# Side-chain swaps in a minibinder against glycine cleavage system H protein

The target was a bacterial glycine cleavage system H protein.

Target sequence: MNFPENLLYASSHEWAQVSGTEATVGITEYAQSELGDIIFVELPSAGKKVEAGKPFGSIEAVKTVSDLYAPFSGEITAVNEKLKDEPELINKDCYGGGWIVKIKISDMSAKDKLLPAKVYRESIAH

Starting binder sequence: SRLVDELERFVDRVLDRARREARRARTAEEYKRIGRELLRGYRRVKEILANLPDSYPKREKERILELLRRMMKLYRKIQRRVEELQ

This is the structural model for those sequences.
């Protein structure tokens, strides 16, 4: 199971790739494997403000529905529009083409609550 | 499989009916009714897929999953019409 070392991880299983004040957000390989086949995602519009630790969208899979939690407070600057027609990109390429939103970060202090790959891997290692 | 072939025919009928009704619909309430009927069919198919055993052929499960995605794609179009008319 892959845990890219250049990402930060939420305990709710979102990953964040931070570049300057922008975060690209998706869900981990572990999360998509636990959800199974995804039918659709509910995503906000670009321009919407989000709050760290609060839901910003949801994923409906065959057996369950799960909220998506923002790893950072800020503003949604981009949404992966391909997921409207190809939600399986999250199952097939969760760290790449399966990215979900981009956030312009308003409070970098939330970074301290996110996990590096080693800690995240150990947290799900049961 | 016979099950999946029957589900395909069921979904085709549900989608065709929803499309015909949507072409004639003029009010948000009419679109809402079409959406409710579509969701009813969607939930039946989703429950069938969710209850299939893990050993069921993956290719057949993917056929059903595609049916669910087609139904949801139409449902989202209908919901946009509801929002436009409210």

Every structure and binding effect described here was predicted, and none was measured.

## 1. p.Tyr42Met and p.Arg69His

In the predictions, p.Tyr42Met with p.Arg69His seemed to diminish affinity relative to the starting design, which remained the reference. Binder Tyr42, on helix 2, had rested on target Ile39 and hydrogen-bonded to Glu60. Binder Arg69, on helix 3, had lain against target Ile39 and Pro87, bonded to the Ile38 backbone and formed a salt bridge with Glu88. The mutant had no reliable placement, perhaps because neither replacement could reproduce those polar links.

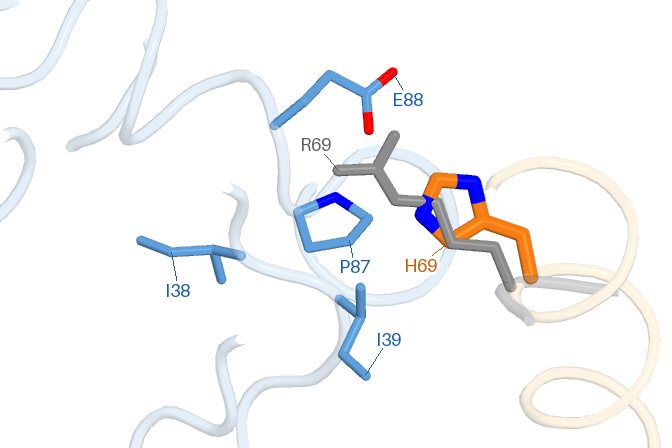
p.Arg69His beside target Ile38, Ile39, Pro87 and Glu88, with the old side chain gray, the new one orange and target residues blue. Here and below, any dashes link polar atoms that lie close in one sampled model; some don't hold up in repeat predictions, and the text doesn't count them.

## 2. p.Met72Lys and p.Lys73Arg

For the mutant with p.Met72Lys and p.Lys73Arg, predicted affinity improved, and it became the reference. On helix 3, binder Lys72 kept methionine's contact with target Phe40 and added a salt bridge to Glu60, as a hydrocarbon stem with a positive tip can.

Binder Arg73 only grazed target Lys84 and Asp85, giving up lysine's salt bridge to Asp85. Binder Arg76 traded a hydrogen bond to the target's Val41 backbone for a salt bridge with Glu42. The new charge pairs may have outweighed the losses, though neither swap was tested alone.

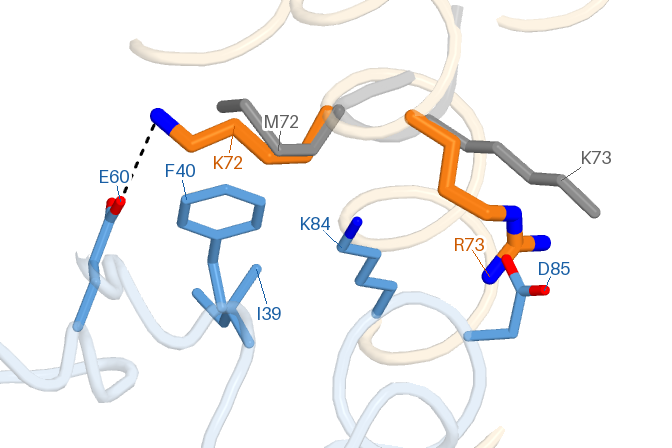
p.Met72Lys and p.Lys73Arg near target Phe40, Glu60, Lys84 and Asp85.

## 3. p.Arg69Tyr and p.Arg73Lys

The mutant with p.Arg69Tyr and p.Arg73Lys looked like a large step backward in predicted binding, and no convincing complex emerged. Lysine had already occupied binder position 73 at the start, so suspicion fell more on Tyr69, whose neutral ring could not replace arginine's charge pairing with target Glu88.

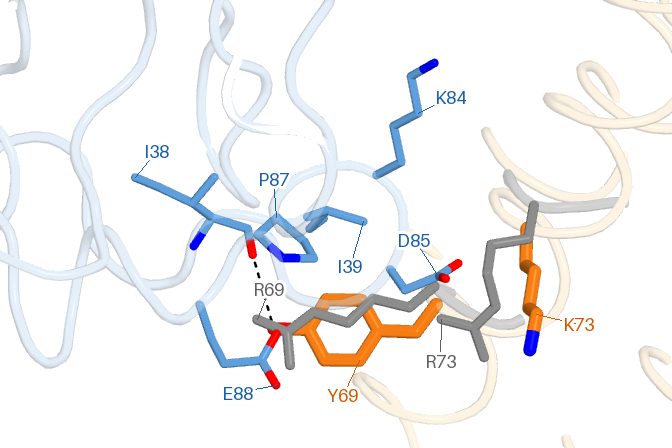
p.Arg69Tyr and p.Arg73Lys near target Ile39, Asp85, Pro87 and Glu88.

## 4. p.Tyr42Lys and p.Leu65Val

With p.Tyr42Lys and p.Leu65Val, computed affinity was far lower than the reference's, and the binder's position was uncertain. Lysine might in principle have paired with target Glu60, but it lacked the ring that had covered Ile39. Valine shortened the helix 3 side chain that had leaned on target Asp37. Either change could have loosened the fit.

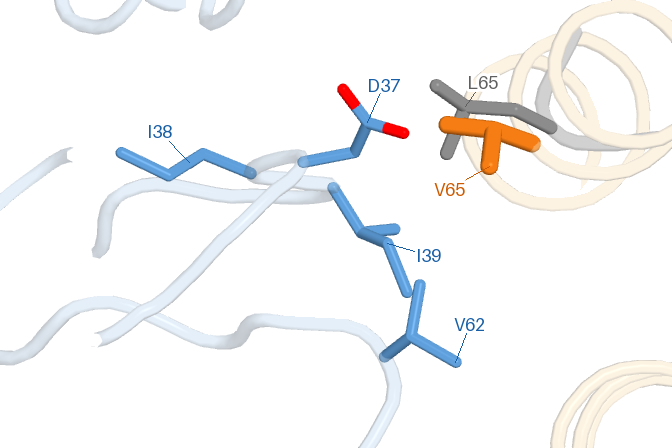
p.Leu65Val beside target Asp37, Ile38, Ile39 and Val62.

## 5. p.Arg69Glu and p.Arg73Gly

Our model estimated that p.Arg69Glu with p.Arg73Gly greatly diminished binding, leaving no dependable pose. Binder Glu69 put a negative charge where arginine had paired with target Glu88, probably inviting repulsion. Glycine removed a light touch on target Lys84 and Asp85, and its flexibility may have destabilized helix 3.

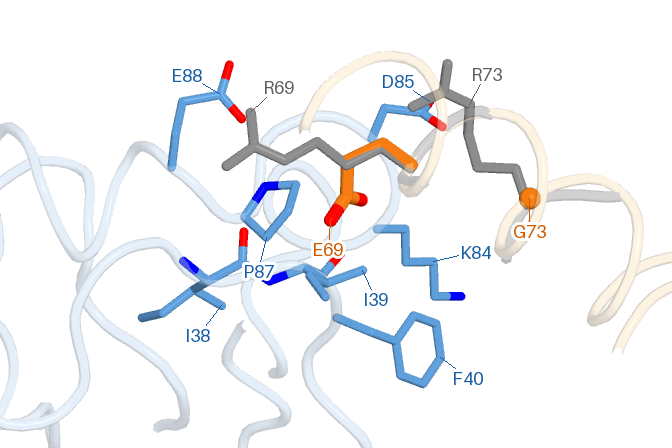
p.Arg69Glu and p.Arg73Gly laid onto the earlier design's pose, near target Ile39, Lys84, Asp85 and Glu88.

## 6. p.Lys61Arg and p.Lys72Phe

Together, p.Lys61Arg and p.Lys72Phe seemed to enhance predicted affinity, and both were carried into the new reference. Binder Phe72 gave up the salt bridge but settled against target Ile39, Phe40 and Glu60, suggesting that this partly hydrophobic patch suited a broad ring. Binder position 61, also on helix 3, made no stable contact before or after.

Elsewhere, binder Lys46 gained a hydrogen bond to the target's Ala61 backbone, Arg73 reached target Phe40, and Arg80 formed a salt bridge with target Glu42. Binder Lys46 and Arg69 lost their packing against target Ile39 and Glu88, respectively. The gain could not be assigned to one swap.

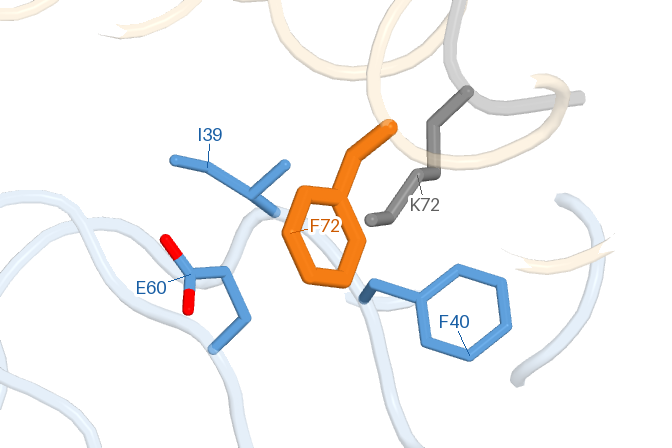
p.Lys72Phe beside target Ile39, Phe40 and Glu60.

## 7. p.Tyr42Val and p.Arg69Leu

For the mutant with p.Tyr42Val and p.Arg69Leu, modelled affinity declined sharply, and no trustworthy arrangement was found. Both binder positions had bordered hydrophobic target Ile39, but their polar ends had also reached target Glu60 and Glu88. Valine and leucine offered only shorter hydrocarbon chains, which was probably too little.

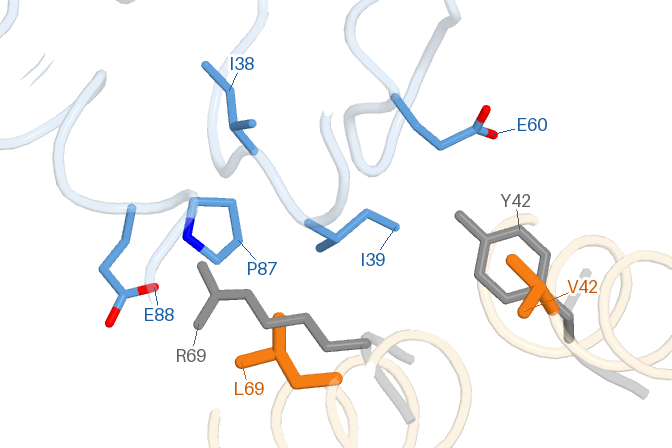
p.Arg69Leu and p.Tyr42Val near target Ile39, Glu60, Pro87 and Glu88.

## 8. p.Leu65Trp and p.Phe72Tyr

The mutant with p.Leu65Trp and p.Phe72Tyr looked like a major setback in the predictions and could not be placed with confidence. Tryptophan may have been too bulky beside target Asp37, while tyrosine's hydroxyl may have fitted poorly against target Ile39, Phe40 and Glu60. The two possibilities could not be separated.

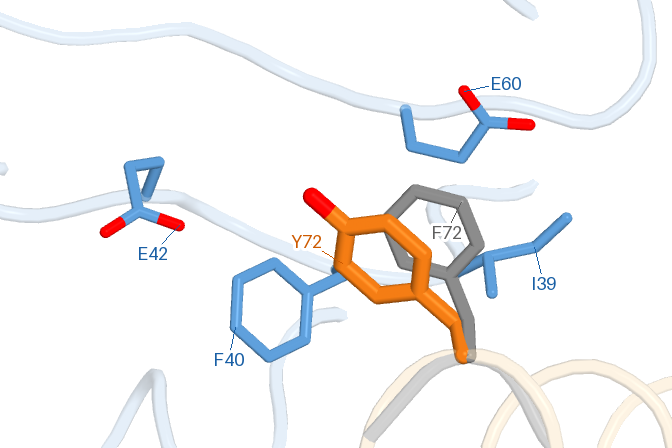
p.Phe72Tyr laid onto the earlier design's pose, near target Ile39, Phe40, Glu42 and Glu60.

## 9. p.Leu68Trp and p.Phe72Trp

With p.Leu68Trp and p.Phe72Trp, expected affinity fell far below the reference's, and the binding geometry was unresolved. Binder Leu68 and Phe72 sat one helical turn apart, both touching target Ile39. Two large indole rings there plausibly crowded each other or the target.

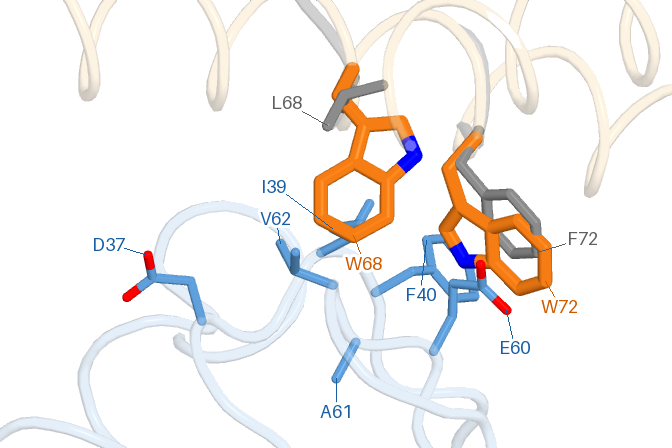
p.Leu68Trp and p.Phe72Trp laid onto the earlier design's pose, near target Ile39, Phe40, Glu60 and Val62.

## 10. p.Phe72Leu and p.Arg73Lys

Our model estimated that p.Phe72Leu with p.Arg73Lys severely weakened binding, and it gave no credible complex. Both replaced binder residues had lain against target Phe40. The swaps preserved hydrophobicity and charge but removed two flat groups, so shape may have mattered beside that aromatic ring.

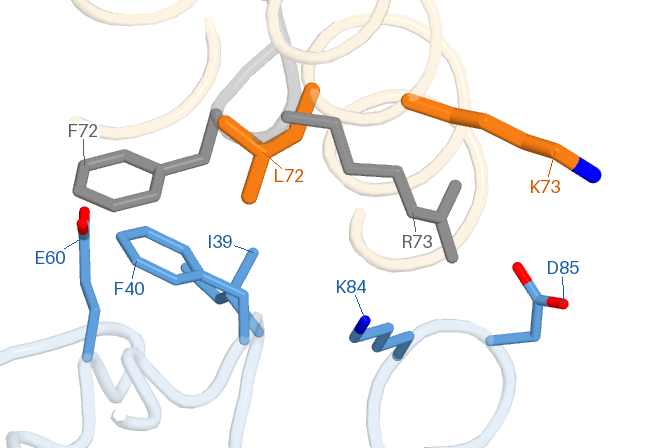
p.Phe72Leu and p.Arg73Lys near target Ile39, Phe40, Glu60 and Asp85.

## 11. p.Ala50Val and p.Arg69Lys

The pair p.Ala50Val and p.Arg69Lys seemed to enhance computed affinity, and this mutant became the reference. Binder Val50, on helix 2, brushed target Val62, whereas alanine had made no lasting contact. Binder Lys69 lost the bond to the target's Ile38 backbone but retained the Glu88 salt bridge and the packing against Ile39 and Pro87.

Binder Arg73 gained a hydrogen bond to the target's Asp85 backbone, while binder Lys46 lost its bond to target Ala61 and Phe72 its packing against target Ile39. These mixed changes did not clearly explain the gain, but suggested that the backbone bond from position 69 was dispensable.

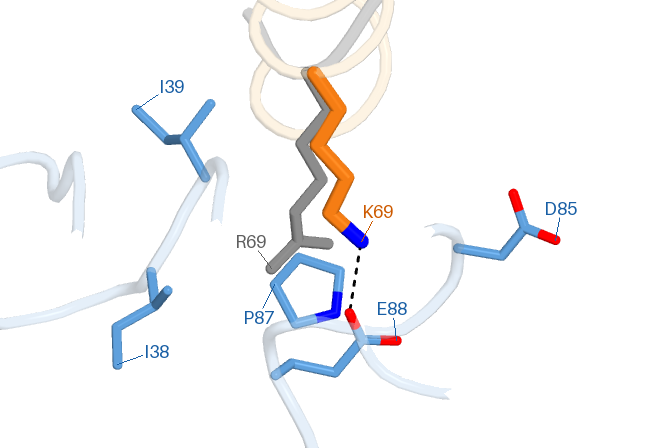
p.Arg69Lys beside target Ile38, Ile39, Asp85, Pro87 and Glu88.

## 12. p.Tyr42Ser and p.Arg76Val

For the mutant with p.Tyr42Ser and p.Arg76Val, predicted affinity declined steeply. Binder Ser42, apparently too short, lost tyrosine's contacts with target Ile39 and Glu60. Binder Val76 still touched target Phe40 but could not pair with Glu42.

Binder Arg80 also lost its bridge to target Glu42, and binder Lys69 and Arg73 stopped packing against target Ile39 and Phe40, respectively. New packing of binder Leu49 on target Val62, and Phe72 on target Ile39, evidently did not compensate.

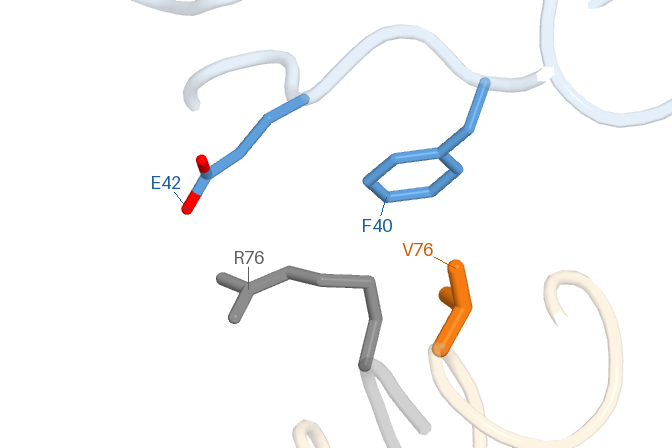
p.Arg76Val beside target Phe40 and Glu42.

## 13. p.Arg61Lys and p.Leu65Ile

The mutant with p.Arg61Lys and p.Leu65Ile looked like a wash in predicted binding, so the reference stayed. Binder Arg61 had by now formed a salt bridge with target Asp37, which lysine did not keep. Binder Ile65 rested on Asp37 as leucine had, and binder Lys69 gained a hydrogen bond to the target's Asp85 backbone. The lost bridge was perhaps minor, or was offset.

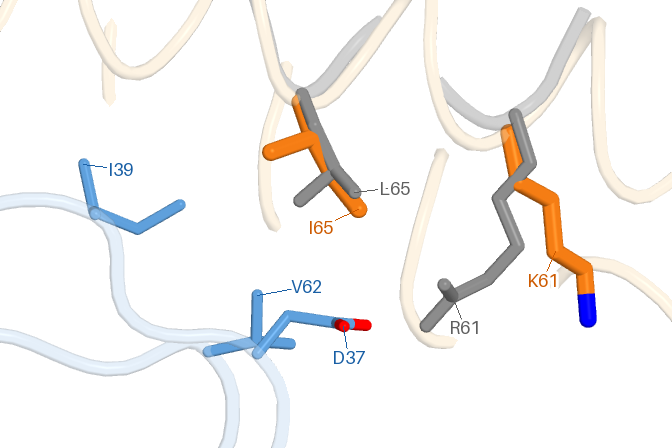
p.Leu65Ile and p.Arg61Lys near target Asp37, Ile39 and Val62.

## 14. p.Leu49Val and p.Phe72Ile

With p.Leu49Val and p.Phe72Ile, modelled affinity was much lower than the reference's, and no clear binding mode appeared. Binder Leu49, on helix 2, had only skimmed target Val62. The likelier cause was therefore at position 72, where branched isoleucine replaced the flat ring against target Phe40 and Glu60.

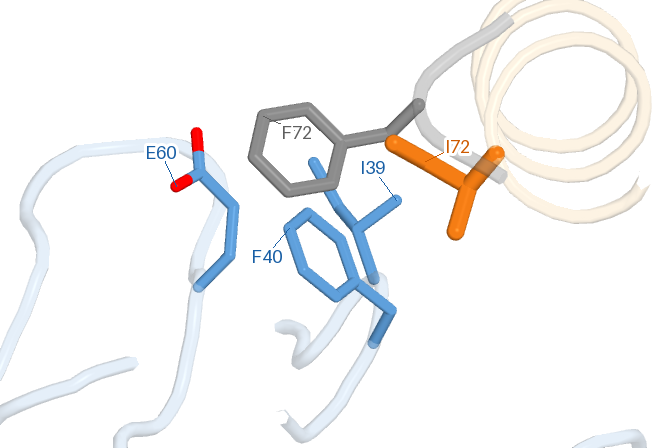
p.Phe72Ile beside target Ile39, Phe40 and Glu60.

## 15. p.Leu49His and p.Phe72Asn

Our model estimated that p.Leu49His with p.Phe72Asn greatly reduced binding, leaving the pose in doubt. Both swaps put polar groups where the binder had met hydrophobic target residues, Val62 and Phe40. Such groups are costly to bury without partners, which may have explained the result.

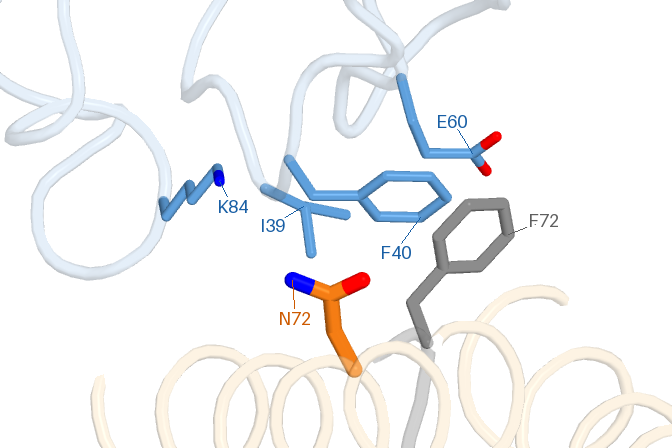
p.Phe72Asn beside target Ile39, Phe40, Glu60 and Lys84.

## 16. p.Leu68Met and p.Phe72Asp

Combining p.Leu68Met and p.Phe72Asp seemed to diminish predicted affinity drastically, with no reliable docking. Methionine was a fairly mild change beside target Ile39. Aspartate was the stronger suspect, since it removed the ring from target Phe40 and would have brought a like charge near Glu60.

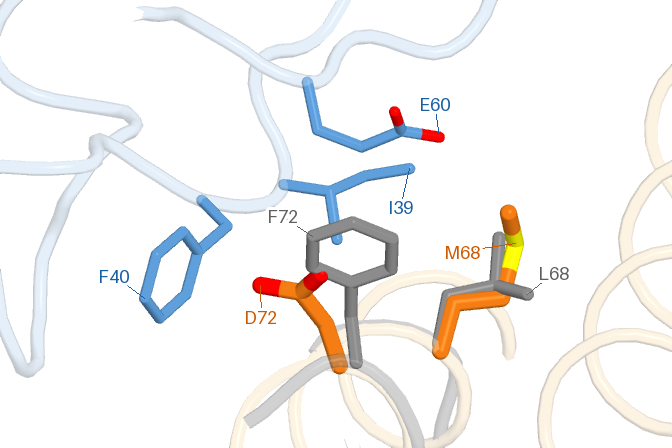
p.Phe72Asp and p.Leu68Met laid onto the earlier design's pose, near target Ile39, Phe40 and Glu60.

## 17. p.Lys46Met and p.Lys69Val

For the mutant with p.Lys46Met and p.Lys69Val, computed affinity declined heavily. The binder's lysines, on helices 2 and 3, had formed salt bridges with target Glu60 and Glu88. Without them the binder adopted a different pose, with Met46 on target Asp112 and Pro116, and Val69 on target Lys118 and Val119. The charge pairs had probably helped to specify the original site.

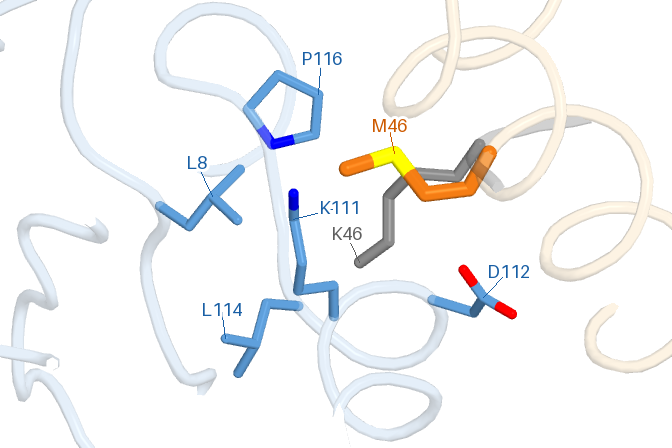
p.Lys46Met with the old binder laid onto the new pose, near target Leu8, Lys111, Asp112, Leu114 and Pro116.

## 18. p.Tyr42Lys and p.Lys69Val

The mutant with p.Tyr42Lys and p.Lys69Val looked like a long step backward in predicted binding, without a well-defined complex. It removed the ring that had met target Ile39 and Glu60, along with the charge that had paired with Glu88. A new positive charge at binder position 42 apparently could not make up for both.

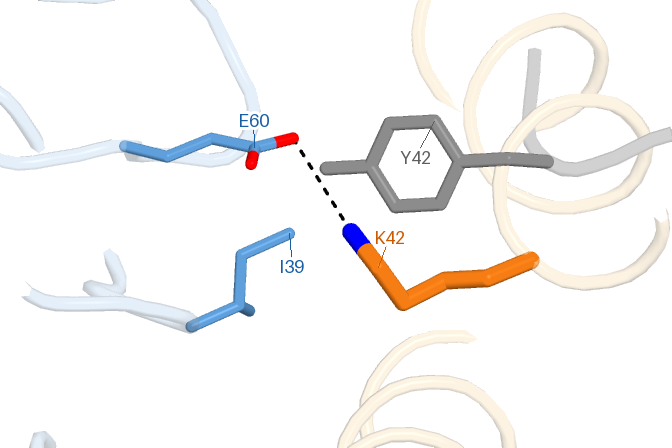
p.Tyr42Lys beside target Ile39 and Glu60.

## The final design and what the predictions favored

Mutant 11 was the best overall, carrying p.Ala50Val, p.Lys61Arg, p.Arg69Lys, p.Met72Phe and p.Lys73Arg relative to the start. It was predicted to bind far better than the starting design, with a confidently modelled interface.

Final binder sequence: SRLVDELERFVDRVLDRARREARRARTAEEYKRIGRELLRGYRRVKEILVNLPDSYPKRERERILELLKRMFRLYRKIQRRVEELQ

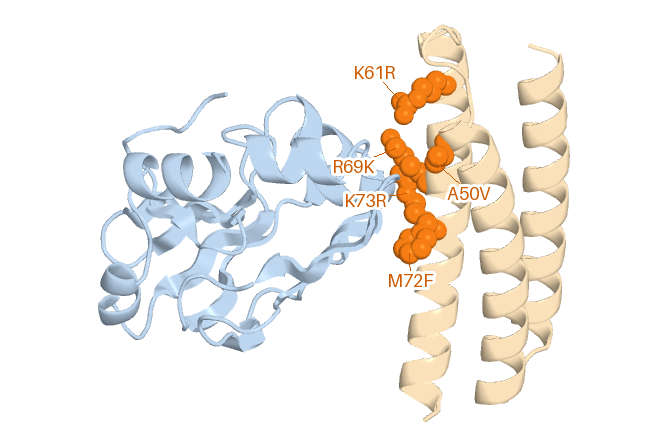
The final complex, with the target pale blue, the binder pale orange and the side chains that differ from the start as orange spheres.

The predictions favored covering target Ile39 and Phe40 with binder Tyr42, Leu68 and Phe72, with the tyrosine also hydrogen-bonding to target Glu60. Methionine and lysine were workable at position 72, but the best designs had phenylalanine. Binder position 65 accepted leucine or isoleucine.

Around this core, they favored long, positive binder side chains facing the target's acids: Lys46 for Glu60, Lys69 or Arg69 for Glu88, and Arg76 and Arg80 for Glu42. Binder Arg73 added packing on target Phe40 and backbone bonds to Lys84 and Asp85, while the bridge from binder Arg61 to target Asp37 appeared less important.

The predictions argued against replacing binder Tyr42, removing the positive charge at 69, crowding the core with tryptophan, or exchanging Phe72 for tyrosine or a branched aliphatic, small polar or acidic residue. Because every mutant carried two swaps, each of these single-position preferences remained an inference.